The target is a YdeI/OmpD-associated family protein from Actinomycetes, possibly a single domain of it.

Target sequence: VAVARESGMWTLMDDVEDCVVPDDLAAAFDRFPGARDHWESWSASAQKLILTWIVLAKRPETRATRVTTTAEKAARGEKSQ

Starting nanobody binder, numbered sequentially along the chain: QVQLAESGGGLVQPGGSLRLSCSASGGSFSPLSMGWYRQAPGKQRELVASIFGFDESITNYADSVKGRFTISRDNVEKRVYLEMNNLKPEDTAVYYCNAINVAGDYWGQGTQVTVSS

Predicted complex (target, then binder):
Amino acid sequence: VAVARESGMWTLMDDVEDCVVPDDLAAAFDRFPGARDHWESWSASAQKLILTWIVLAKRPETRATRVTTTAEKAARGEKSQ
Amino acid sequence: QVQLAESGGGLVQPGGSLRLSCSASGGSFSPLSMGWYRQAPGKQRELVASIFGFDESITNYADSVKGRFTISRDNVEKRVYLEMNNLKPEDTAVYYCNAINVAGDYWGQGTQVTVSS
């Protein structure tokens, strides 16, 4: 992994720090009723942790799974189960 | 209200081992992340190890402890553990349990680990 070449990763981490919801996660919230409202109620720390998890996925399939899982769990209000 | 409690600290000789435990209480507790930080006298608190996962356990370790420390989690008992092997004097610190859930960050009171010949 060319982390030093990943200056774009540092920009992505700035978006995470500001809790910017990426387009794919926003679309996923639309597919799971209630997810966006729950997500918006979560602490900034929780949002940042999950956004970091999503951003650090190396493969598109892994990212898609993390995005879908996030929206599904937010809609149900469930954590770590 | 989530409360975290550490145990397992103590005095150990260099090269020795300790296992720290952290338990969570205070109703339904479903953390996104649990981990261990440490603070030595005169130094800033630093991440030692963390574990994150809805459906997978992603671990992260400080470079100084890789290969010597192992974090693990028991979701049934609501505990996180830090197995510390091959301890060195520079591992001497207060070790704090940390958890993050949707409501915020939580910290334990800390447990002292002293590695001294």
């Amino acid at each position: 992994v060319a982390v030093a070449r990943e200056s774009g990763m540092w920009t992505l981490m700035d978006d995470v720090e500001d809790c910017v919801v990426p387009d794919d996660l926003a679309a996923a919230f639309d597919r799971f009723p209630g997810a966006r409202d729950h997500w918006e109620s979560w602490s900034a720390s929780a949002q940042k942790l999950i956004l970091t998890w999503i951003v650090l996925a190396k493969r598109p399939e892994t990212r898609a799974t993390r995005v879908t899982t996030t929206a599904e769990k937010a809609a149900r209000g469930e954590k770590s189960q | 209200q989530v409360q975290l409690a550490e145990s397992g600290g103590g005095l150990v000789q260099p090269g020795g081992s300790l296992r720290l435990s952290c338990s969570a209480s205070g109703g339904s507790f479903s953390p996104l992340s649990m981990g261990w930080y440490r603070q030595a006298p005169g130094k800033q608190r630093e991440l030692v190890a963390s574990i994150f996962g809805f459906d997978e356990s992603i671990t992260n370790y400080a470079d100084s402890v890789k290969g010597r420390f192992t974090i693990s989690r028991d979701n049934v008992e609501k505990r996180v553990y830090l197995e510390m092997n091959n301890l060195k004097p520079e591992d001497t610190a207060v070790y704090y349990c940390n958890a993050i859930n949707v409501a915020g960050d939580y910290w334990g009171q800390g447990t002292q680990v002293t590695v001294s010949s």

All structures and changes in binding described here come from computation, not from measurement.

Q: Could p.Phe52Gly + p.Val102Ile weaken the interaction with the target?

A: Yes, it is predicted to weaken it greatly. In the starting binder, Phe52 in CDR2 rests on target Leu49 and Trp53, while Val102 in CDR3 lies against target Trp42 and hydrogen-bonds through its backbone to Ser43. The variant cannot be placed reliably. Stripping an aromatic ring from a hydrophobic patch is a plausible cause, but the two changes are not separated here.

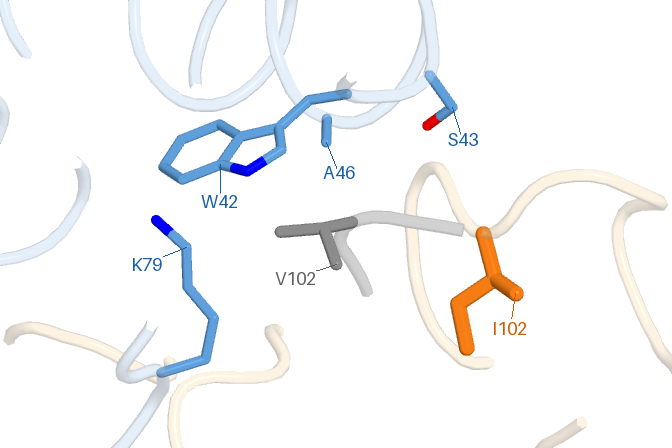
The p.Val102Ile change near target Trp42 and Ser43, overlaid on the earlier pose, with the old side chain gray, the new one orange and target residues blue. The close-ups each come from a single predicted structure, whose polar contacts are dashed; the text counts only contacts that most of the models share.

Q: If we make p.Gly104Ser, do we lose affinity?

A: Yes, predicted affinity falls sharply, and no dependable binding position emerges. Binder Gly104 in CDR3 only grazes target Ser43, so its contacts do not explain the loss. Glycine may permit a loop shape that serine disfavors.

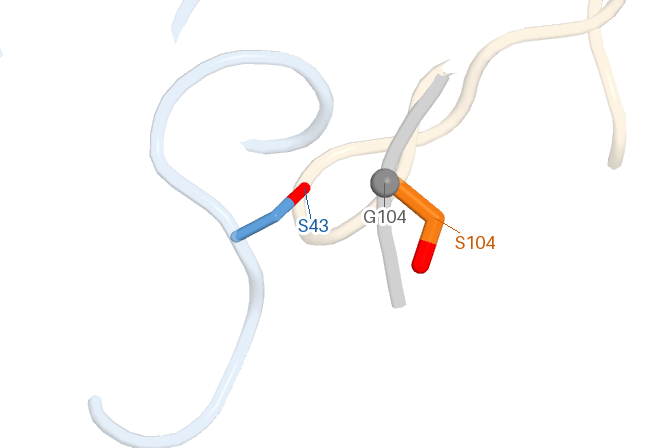
The p.Gly104Ser change beside target Ser43, overlaid on the earlier pose.

Q: Relative to the best design so far, is p.Val102Asn a tighter or a looser binder?

A: Looser, by prediction, with an uncertain placement. Asparagine retains the backbone groups that bond to target Ser43, but it offers a polar amide where valine lays a nonpolar surface against target Trp42. That is probably a poorer match for the ring.

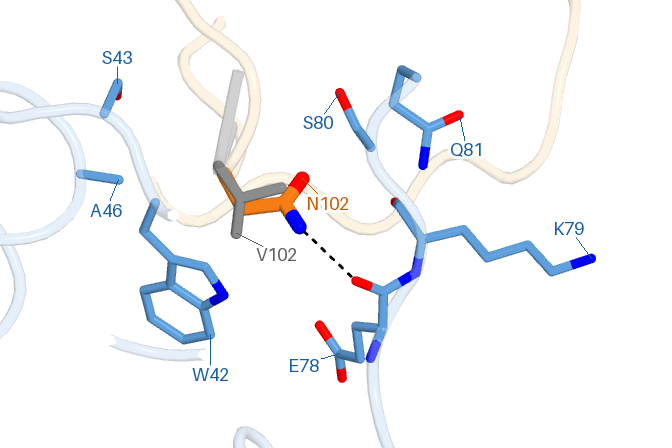
The p.Val102Asn change with target Trp42, Ser43 and Lys79.

Q: What is the call on p.Leu32Thr + p.Phe52Lys + p.Val102Ile: keep, cut, or indifferent?

A: Cut; modelled binding worsens greatly. Binder Leu32 in CDR1 normally nestles against Ala46, Leu49 and Ile50 on a target helix. Threonine is shorter and more polar, and lysine brings charge to Phe52's hydrophobic site. Either could explain why no convincing complex forms, and Ile102 again cannot be judged separately.

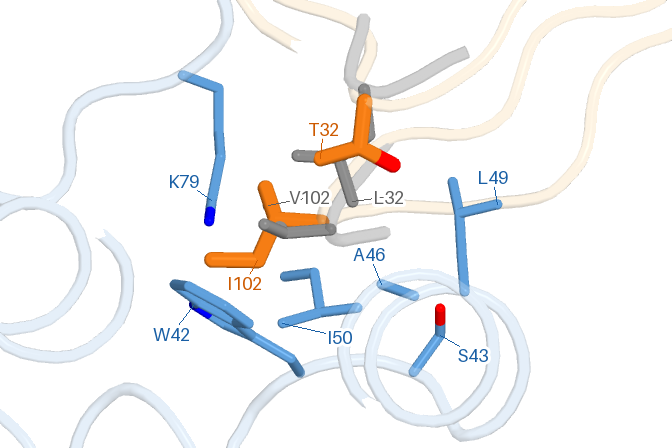
The p.Val102Ile and p.Leu32Thr changes near target Trp42, Leu49 and Ile50, overlaid on the earlier pose.

Q: Could p.Pro31Asp + p.Leu32Asp + p.Phe54Ser weaken the interaction?

A: Yes, a large weakening is expected. Binder Pro31 has no consistent contact, but Leu32 covers the helix and Phe54 in CDR2 spans target Ile50, Trp53, Thr69 and Lys73. The variant has no trustworthy docking position, perhaps because it exchanges so much nonpolar surface for groups that prefer water.

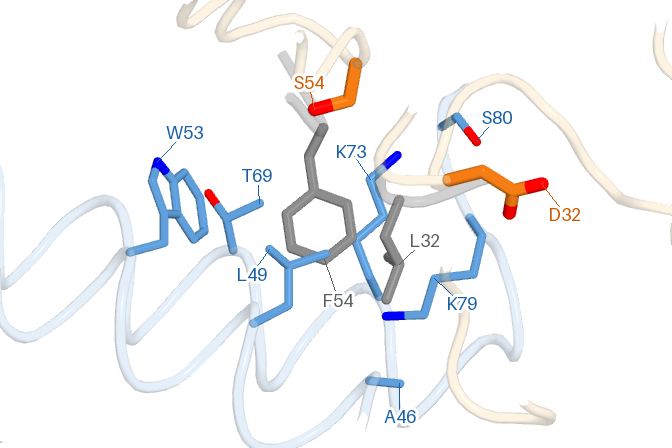
The p.Phe54Ser and p.Leu32Asp changes near target Leu49, Trp53 and Lys73, overlaid on the earlier pose.

Q: Does p.Phe52Asn cost us affinity?

A: Yes, computed affinity drops steeply, and the binder's placement becomes unreliable. This change stands alone, so it shows that binder Phe52 matters. A small amide presumably cannot cover target Leu49 and Trp53 as the ring does, which also fits the glycine and lysine variants.

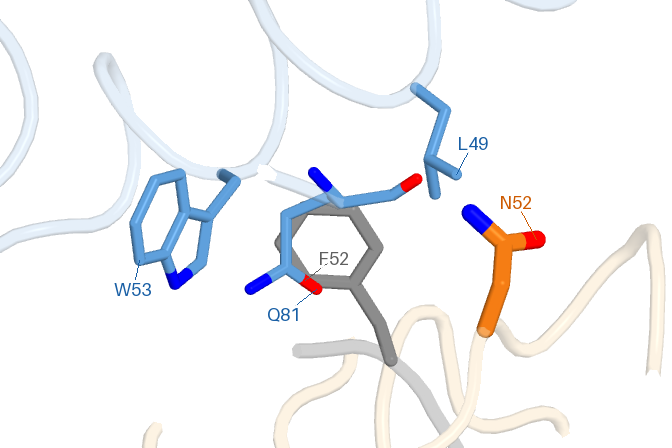
The p.Phe52Asn change with target Leu49 and Trp53.

Q: Is p.Leu32Val + p.Asp105Asn a tighter or a looser binder than the best design so far?

A: Much looser, as modelled, with no well-defined complex. Valine has less reach than leucine toward target Ala46, Leu49 and Ile50. Binder Asp105 in CDR3 hydrogen-bonds to target Ser45, and neutral asparagine may do so less well. Both changes look conservative, and either could be responsible.

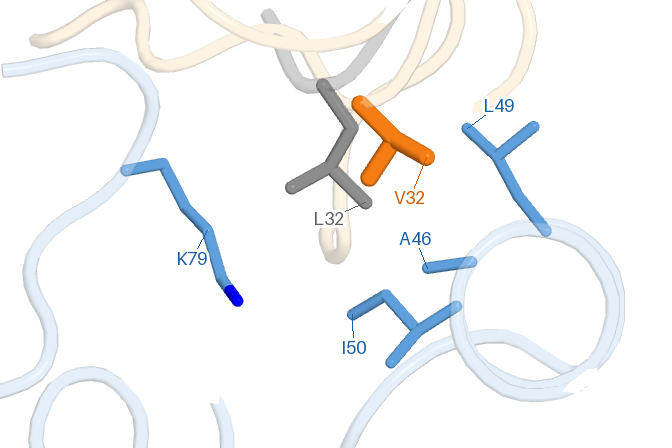
The p.Leu32Val change near target Ala46, Leu49 and Ile50, overlaid on the earlier pose.

Q: Keep, cut, or indifferent on p.Ile58Leu?

A: Keep; predicted binding improves. Binder Ile58 in CDR2 touches target Trp53, whereas leucine reaches both Trp53 and Leu56. The backbone of binder Glu56 also gains a hydrogen bond to that tryptophan. Moving the side chain's branch outward seems to suit this hydrophobic edge, and Leu58 is carried forward.

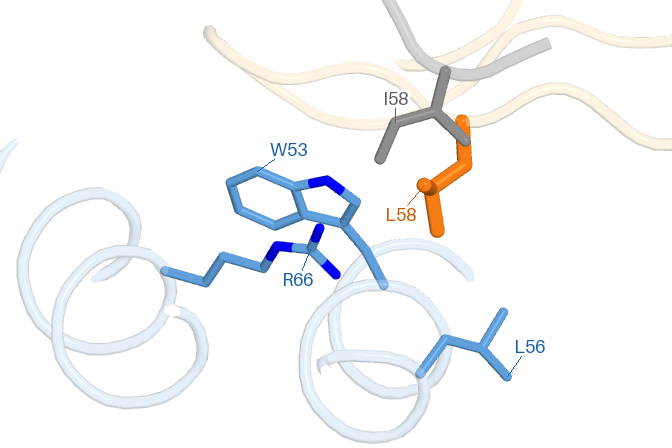
The p.Ile58Leu change with target Trp53, Leu56 and Arg66.

Q: Could p.Asp55Phe weaken the interaction?

A: Yes, the prediction is that it does. Binder Asp55 in CDR2 forms a salt bridge with target Lys73, which phenylalanine trades for packing against Trp53 and Thr69. The Glu56 backbone bond and Leu58's contact with target Leu56 also disappear. In this loop setting, the new packing apparently fails to repay those losses.

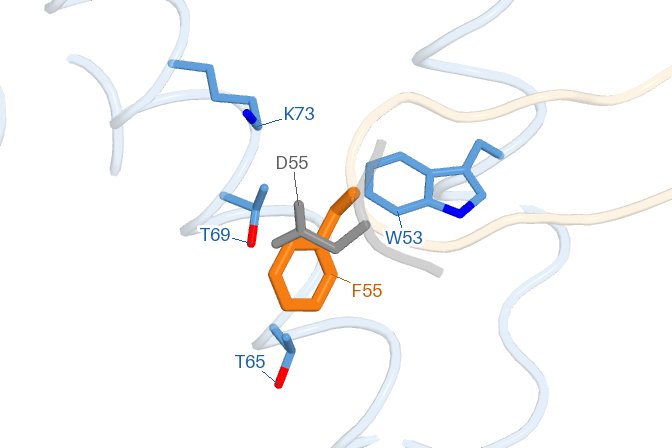
The p.Asp55Phe change with target Trp53, Thr69 and Lys73.

Q: If we make p.Gly53Trp, do we lose affinity?

A: Yes, modelled affinity falls. Binder Gly53 in CDR2 just brushes target Trp53, and its bulky replacement finds no lasting contact. Around it, the binder loses Phe54's contact with target Thr70, the Asp55 salt bridge and the Glu56 backbone bond. The ring may shift the loop without offering anything in return.

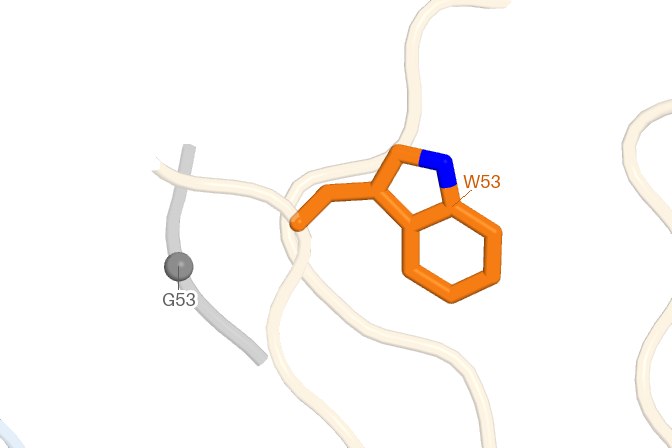
The p.Gly53Trp change, with the old binder overlaid on the new pose and no target residue near enough to draw.

Q: Relative to the best design so far, is p.Gly53Leu + p.Asp55Phe tighter or looser?

A: Tighter, by prediction. Binder Leu53 makes no regular target contact, and Phe55 again swaps the salt bridge for packing on target Trp53 and Thr69. This time the Phe54 backbone gains a hydrogen bond to target Lys73. The binder gives up the Glu56 bond, Leu32's contact with Ile50 and Phe54's with Thr69.

Since Phe55 alone is unfavorable, Leu53 makes the difference, perhaps by shaping the loop, though it is never tried by itself. Both changes are carried forward.

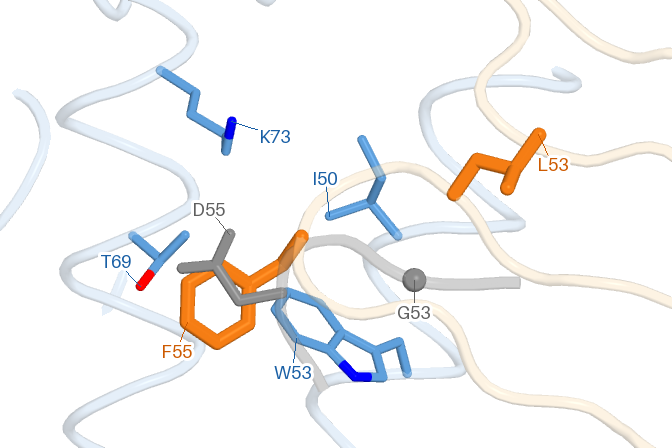
The p.Asp55Phe and p.Gly53Leu changes with target Trp53, Thr69 and Lys73.

Q: What is the call on p.Phe52Ser + p.Phe54Asp?

A: Cut; computed binding is far poorer, and no credible arrangement is found. Binder Phe52 covers target Leu49 and Trp53, while Phe54 now touches Trp42, Ile50, Trp53, Thr70 and Lys73. Aspartate could in principle pair with that lysine, but removing both rings probably takes away the core of the interface.

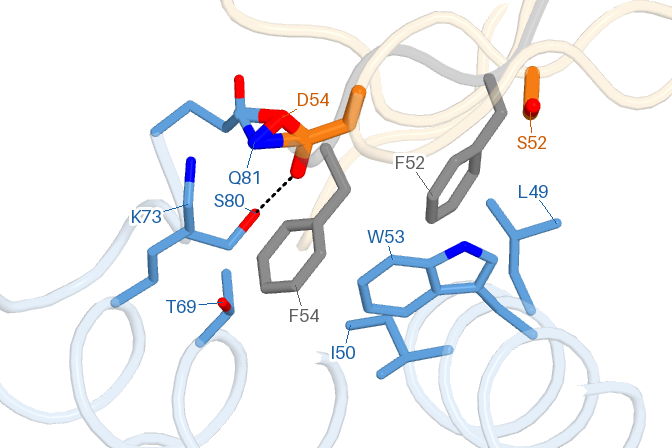
The p.Phe54Asp and p.Phe52Ser changes with target Leu49, Ile50, Trp53 and Lys73.

Q: Could p.Ser30Ile + p.Ser33Gly weaken the interaction?

A: Yes, it is expected to. In CDR1, neither serine nor isoleucine at binder position 30 engages the target, while Gly33 keeps only a trace of Ser33's contact with target Leu49. Binder Asp105 regains its bond to Ser45, but Phe54 loses its bond to Lys73. Thinner packing on Leu49 may contribute, although neither change is isolated.

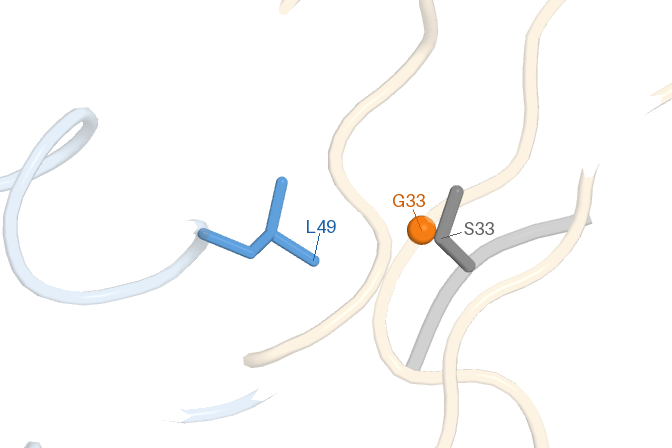
The p.Ser33Gly change beside target Leu49.

Q: If we make p.Ser30Arg + p.Pro31Ile + p.Val102Ala, do we lose affinity?

A: No, we are predicted to gain it. Binder Arg30 reaches a target loop that Ser30 does not, packing against Glu78, pairing backbones with it and hydrogen-bonding to the Lys79 backbone, despite lying near the like charge of Lys73. The backbones of binder Ser28 and Phe29 gain bonds to target Ser80, and Phe54 picks up Glu78.

Ile31, like proline, stays clear of the target, and Ala102 preserves valine's contacts with Trp42 and Ser43. The newly engaged loop probably explains the gain, but no single change can claim it. All three are carried forward.

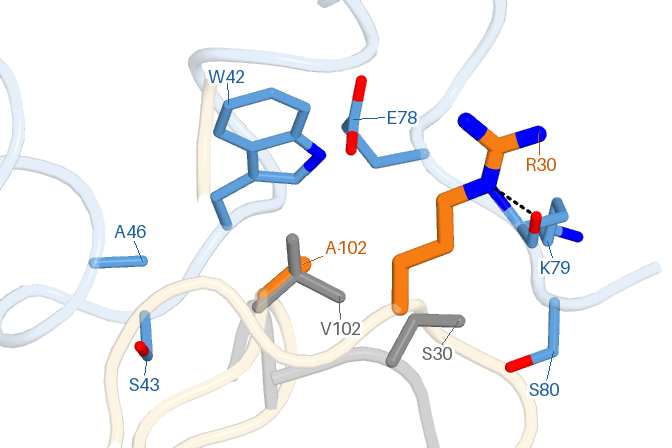
The p.Val102Ala and p.Ser30Arg changes with target Trp42, Ser43, Glu78 and Lys79.

Q: Is p.Arg30Ser + p.Asn101Asp + p.Ala102Pro tighter or looser than the best design so far?

A: Neither; predicted affinity is about the same, and the changes are not adopted. Binder Ser30 keeps only the backbone pairing with target Glu78. Asp101 loses Asn101's backbone bond to target Ser43, while Pro102 still meets Trp42 and pairs backbones with Ser43. New packing by binder Phe29 on Glu78, Leu32 on Leu49 and Phe52 on Ile50 may compensate. Arginine thus appears dispensable in this combination.

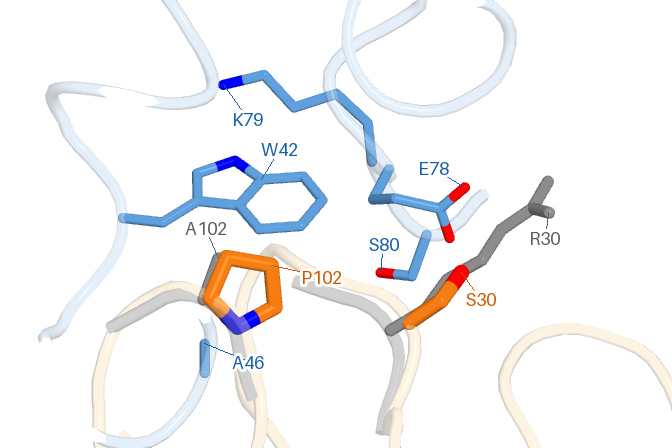
The p.Ala102Pro and p.Arg30Ser changes with target Trp42, Glu78 and Lys79.

Q: Keep, cut, or indifferent on p.Phe29Arg?

A: Cut; modelled binding worsens greatly. Binder Phe29 in CDR1 lies against target Lys79 and bonds through its backbone to Ser80, whereas arginine only skims Glu78 and Ser80. Binder Arg30 loses its bond to Lys79, and Phe54 its bond to Lys73 and contact with Glu78, despite some new CDR2 packing. The ring likely braces CDR1 against the lysine's hydrocarbon stem, a job poorly suited to another positive charge.

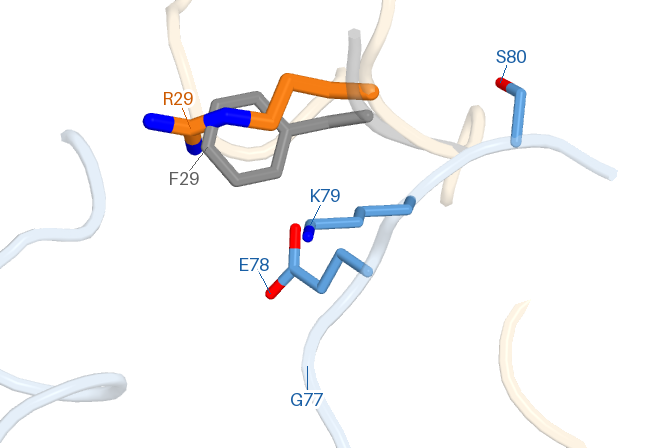
The p.Phe29Arg change with target Glu78, Lys79 and Ser80.

Q: Could p.Phe29Ser + p.Ala102Asn + p.Ala103Thr weaken the interaction?

A: Yes, severely, according to the prediction. Binder Ser29 hydrogen-bonds to target Glu78 but leaves Lys79 uncovered, and the backbone pairings of Ser28 with Ser80 and Arg30 with Glu78 vanish. Asn102 retains the Trp42 contact but bonds less to Ser43, which Thr103, like alanine, hardly reaches. A new bond from binder Gly104 to Ser43 does not rescue it. Losing the ring is a likely cause, though Asn102 is also unfavorable on its own in the starting design.

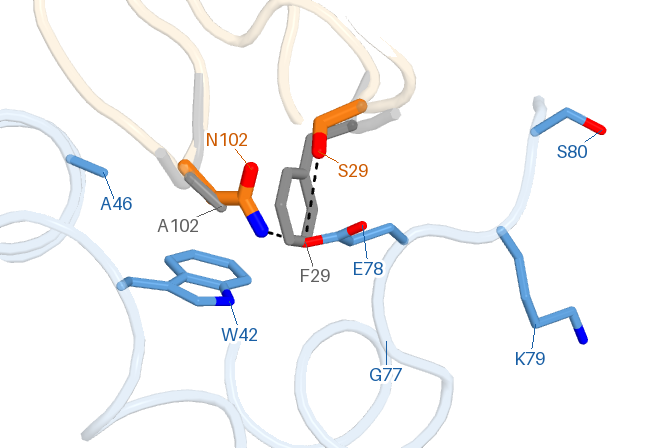
The p.Ala102Asn and p.Phe29Ser changes with target Trp42, Glu78, Lys79 and Ser80.

Q: If we make p.Phe29Gly + p.Ala102Pro + p.Ala103Ile, do we lose affinity?

A: Yes, computed affinity falls a long way. Binder Gly29 no longer holds the target, and Ser28 and Arg30 lose their backbone pairings even as Leu32 and Phe52 add packing. Pro102 keeps alanine's contacts, and Ile103 remains marginal beside target Ser43. The damage centers on CDR1, again suggesting that Phe29 supports its neighbors.

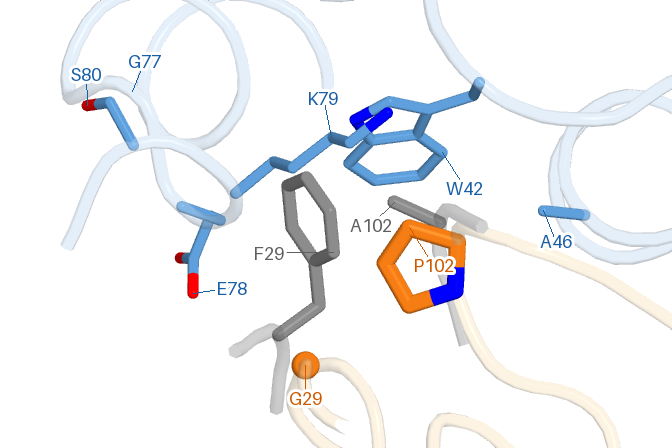
The p.Ala102Pro and p.Phe29Gly changes with target Trp42, Glu78, Lys79 and Ser80.

The best design overall carries p.Ser30Arg + p.Pro31Ile + p.Gly53Leu + p.Asp55Phe + p.Ile58Leu + p.Val102Ala. It is predicted to bind far better than the start, with a confidently modelled interface.

Final sequence: QVQLAESGGGLVQPGGSLRLSCSASGGSFRILSMGWYRQAPGKQRELVASIFLFFESLTNYADSVKGRFTISRDNVEKRVYLEMNNLKPEDTAVYYCNAINAAGDYWGQGTQVTVSS

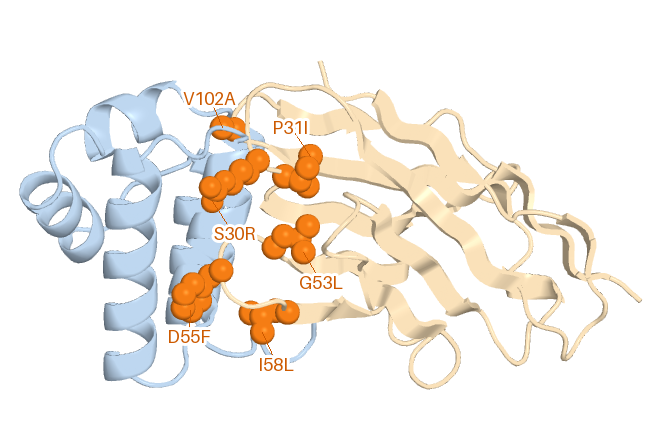
The whole final complex, with the target pale blue, the binder pale orange and side chains that differ from the start as orange spheres.

The predictions favor aromatic cover for the target's helical face: binder Phe52 on Leu49 and Trp53, and Phe54 across Ile50, Trp53, Thr70 and Lys73. Phe55 adds packing on Trp53 and Thr69, but is favored only alongside Leu53. Leucine is preferred to isoleucine at binder position 58, although its contacts fade in the final complex. Leu32 and Ser33 seem worth retaining beside target Ala46 and Leu49.

The target's loops are held largely through backbone hydrogen bonds. Binder residues 28 to 30 follow target Glu78 to Ser80, supported by the Phe29 ring on Lys79. In CDR3, the predictions favor a compact nonpolar residue at 102 against target Trp42, backbone bonds to Ser43, and glycine at 104, while Ile100 and Asp105 meet Ser45. They disfavor small or charged replacements for Phe29, Phe52 and Phe54, tryptophan at binder position 53, and asparagine at 102.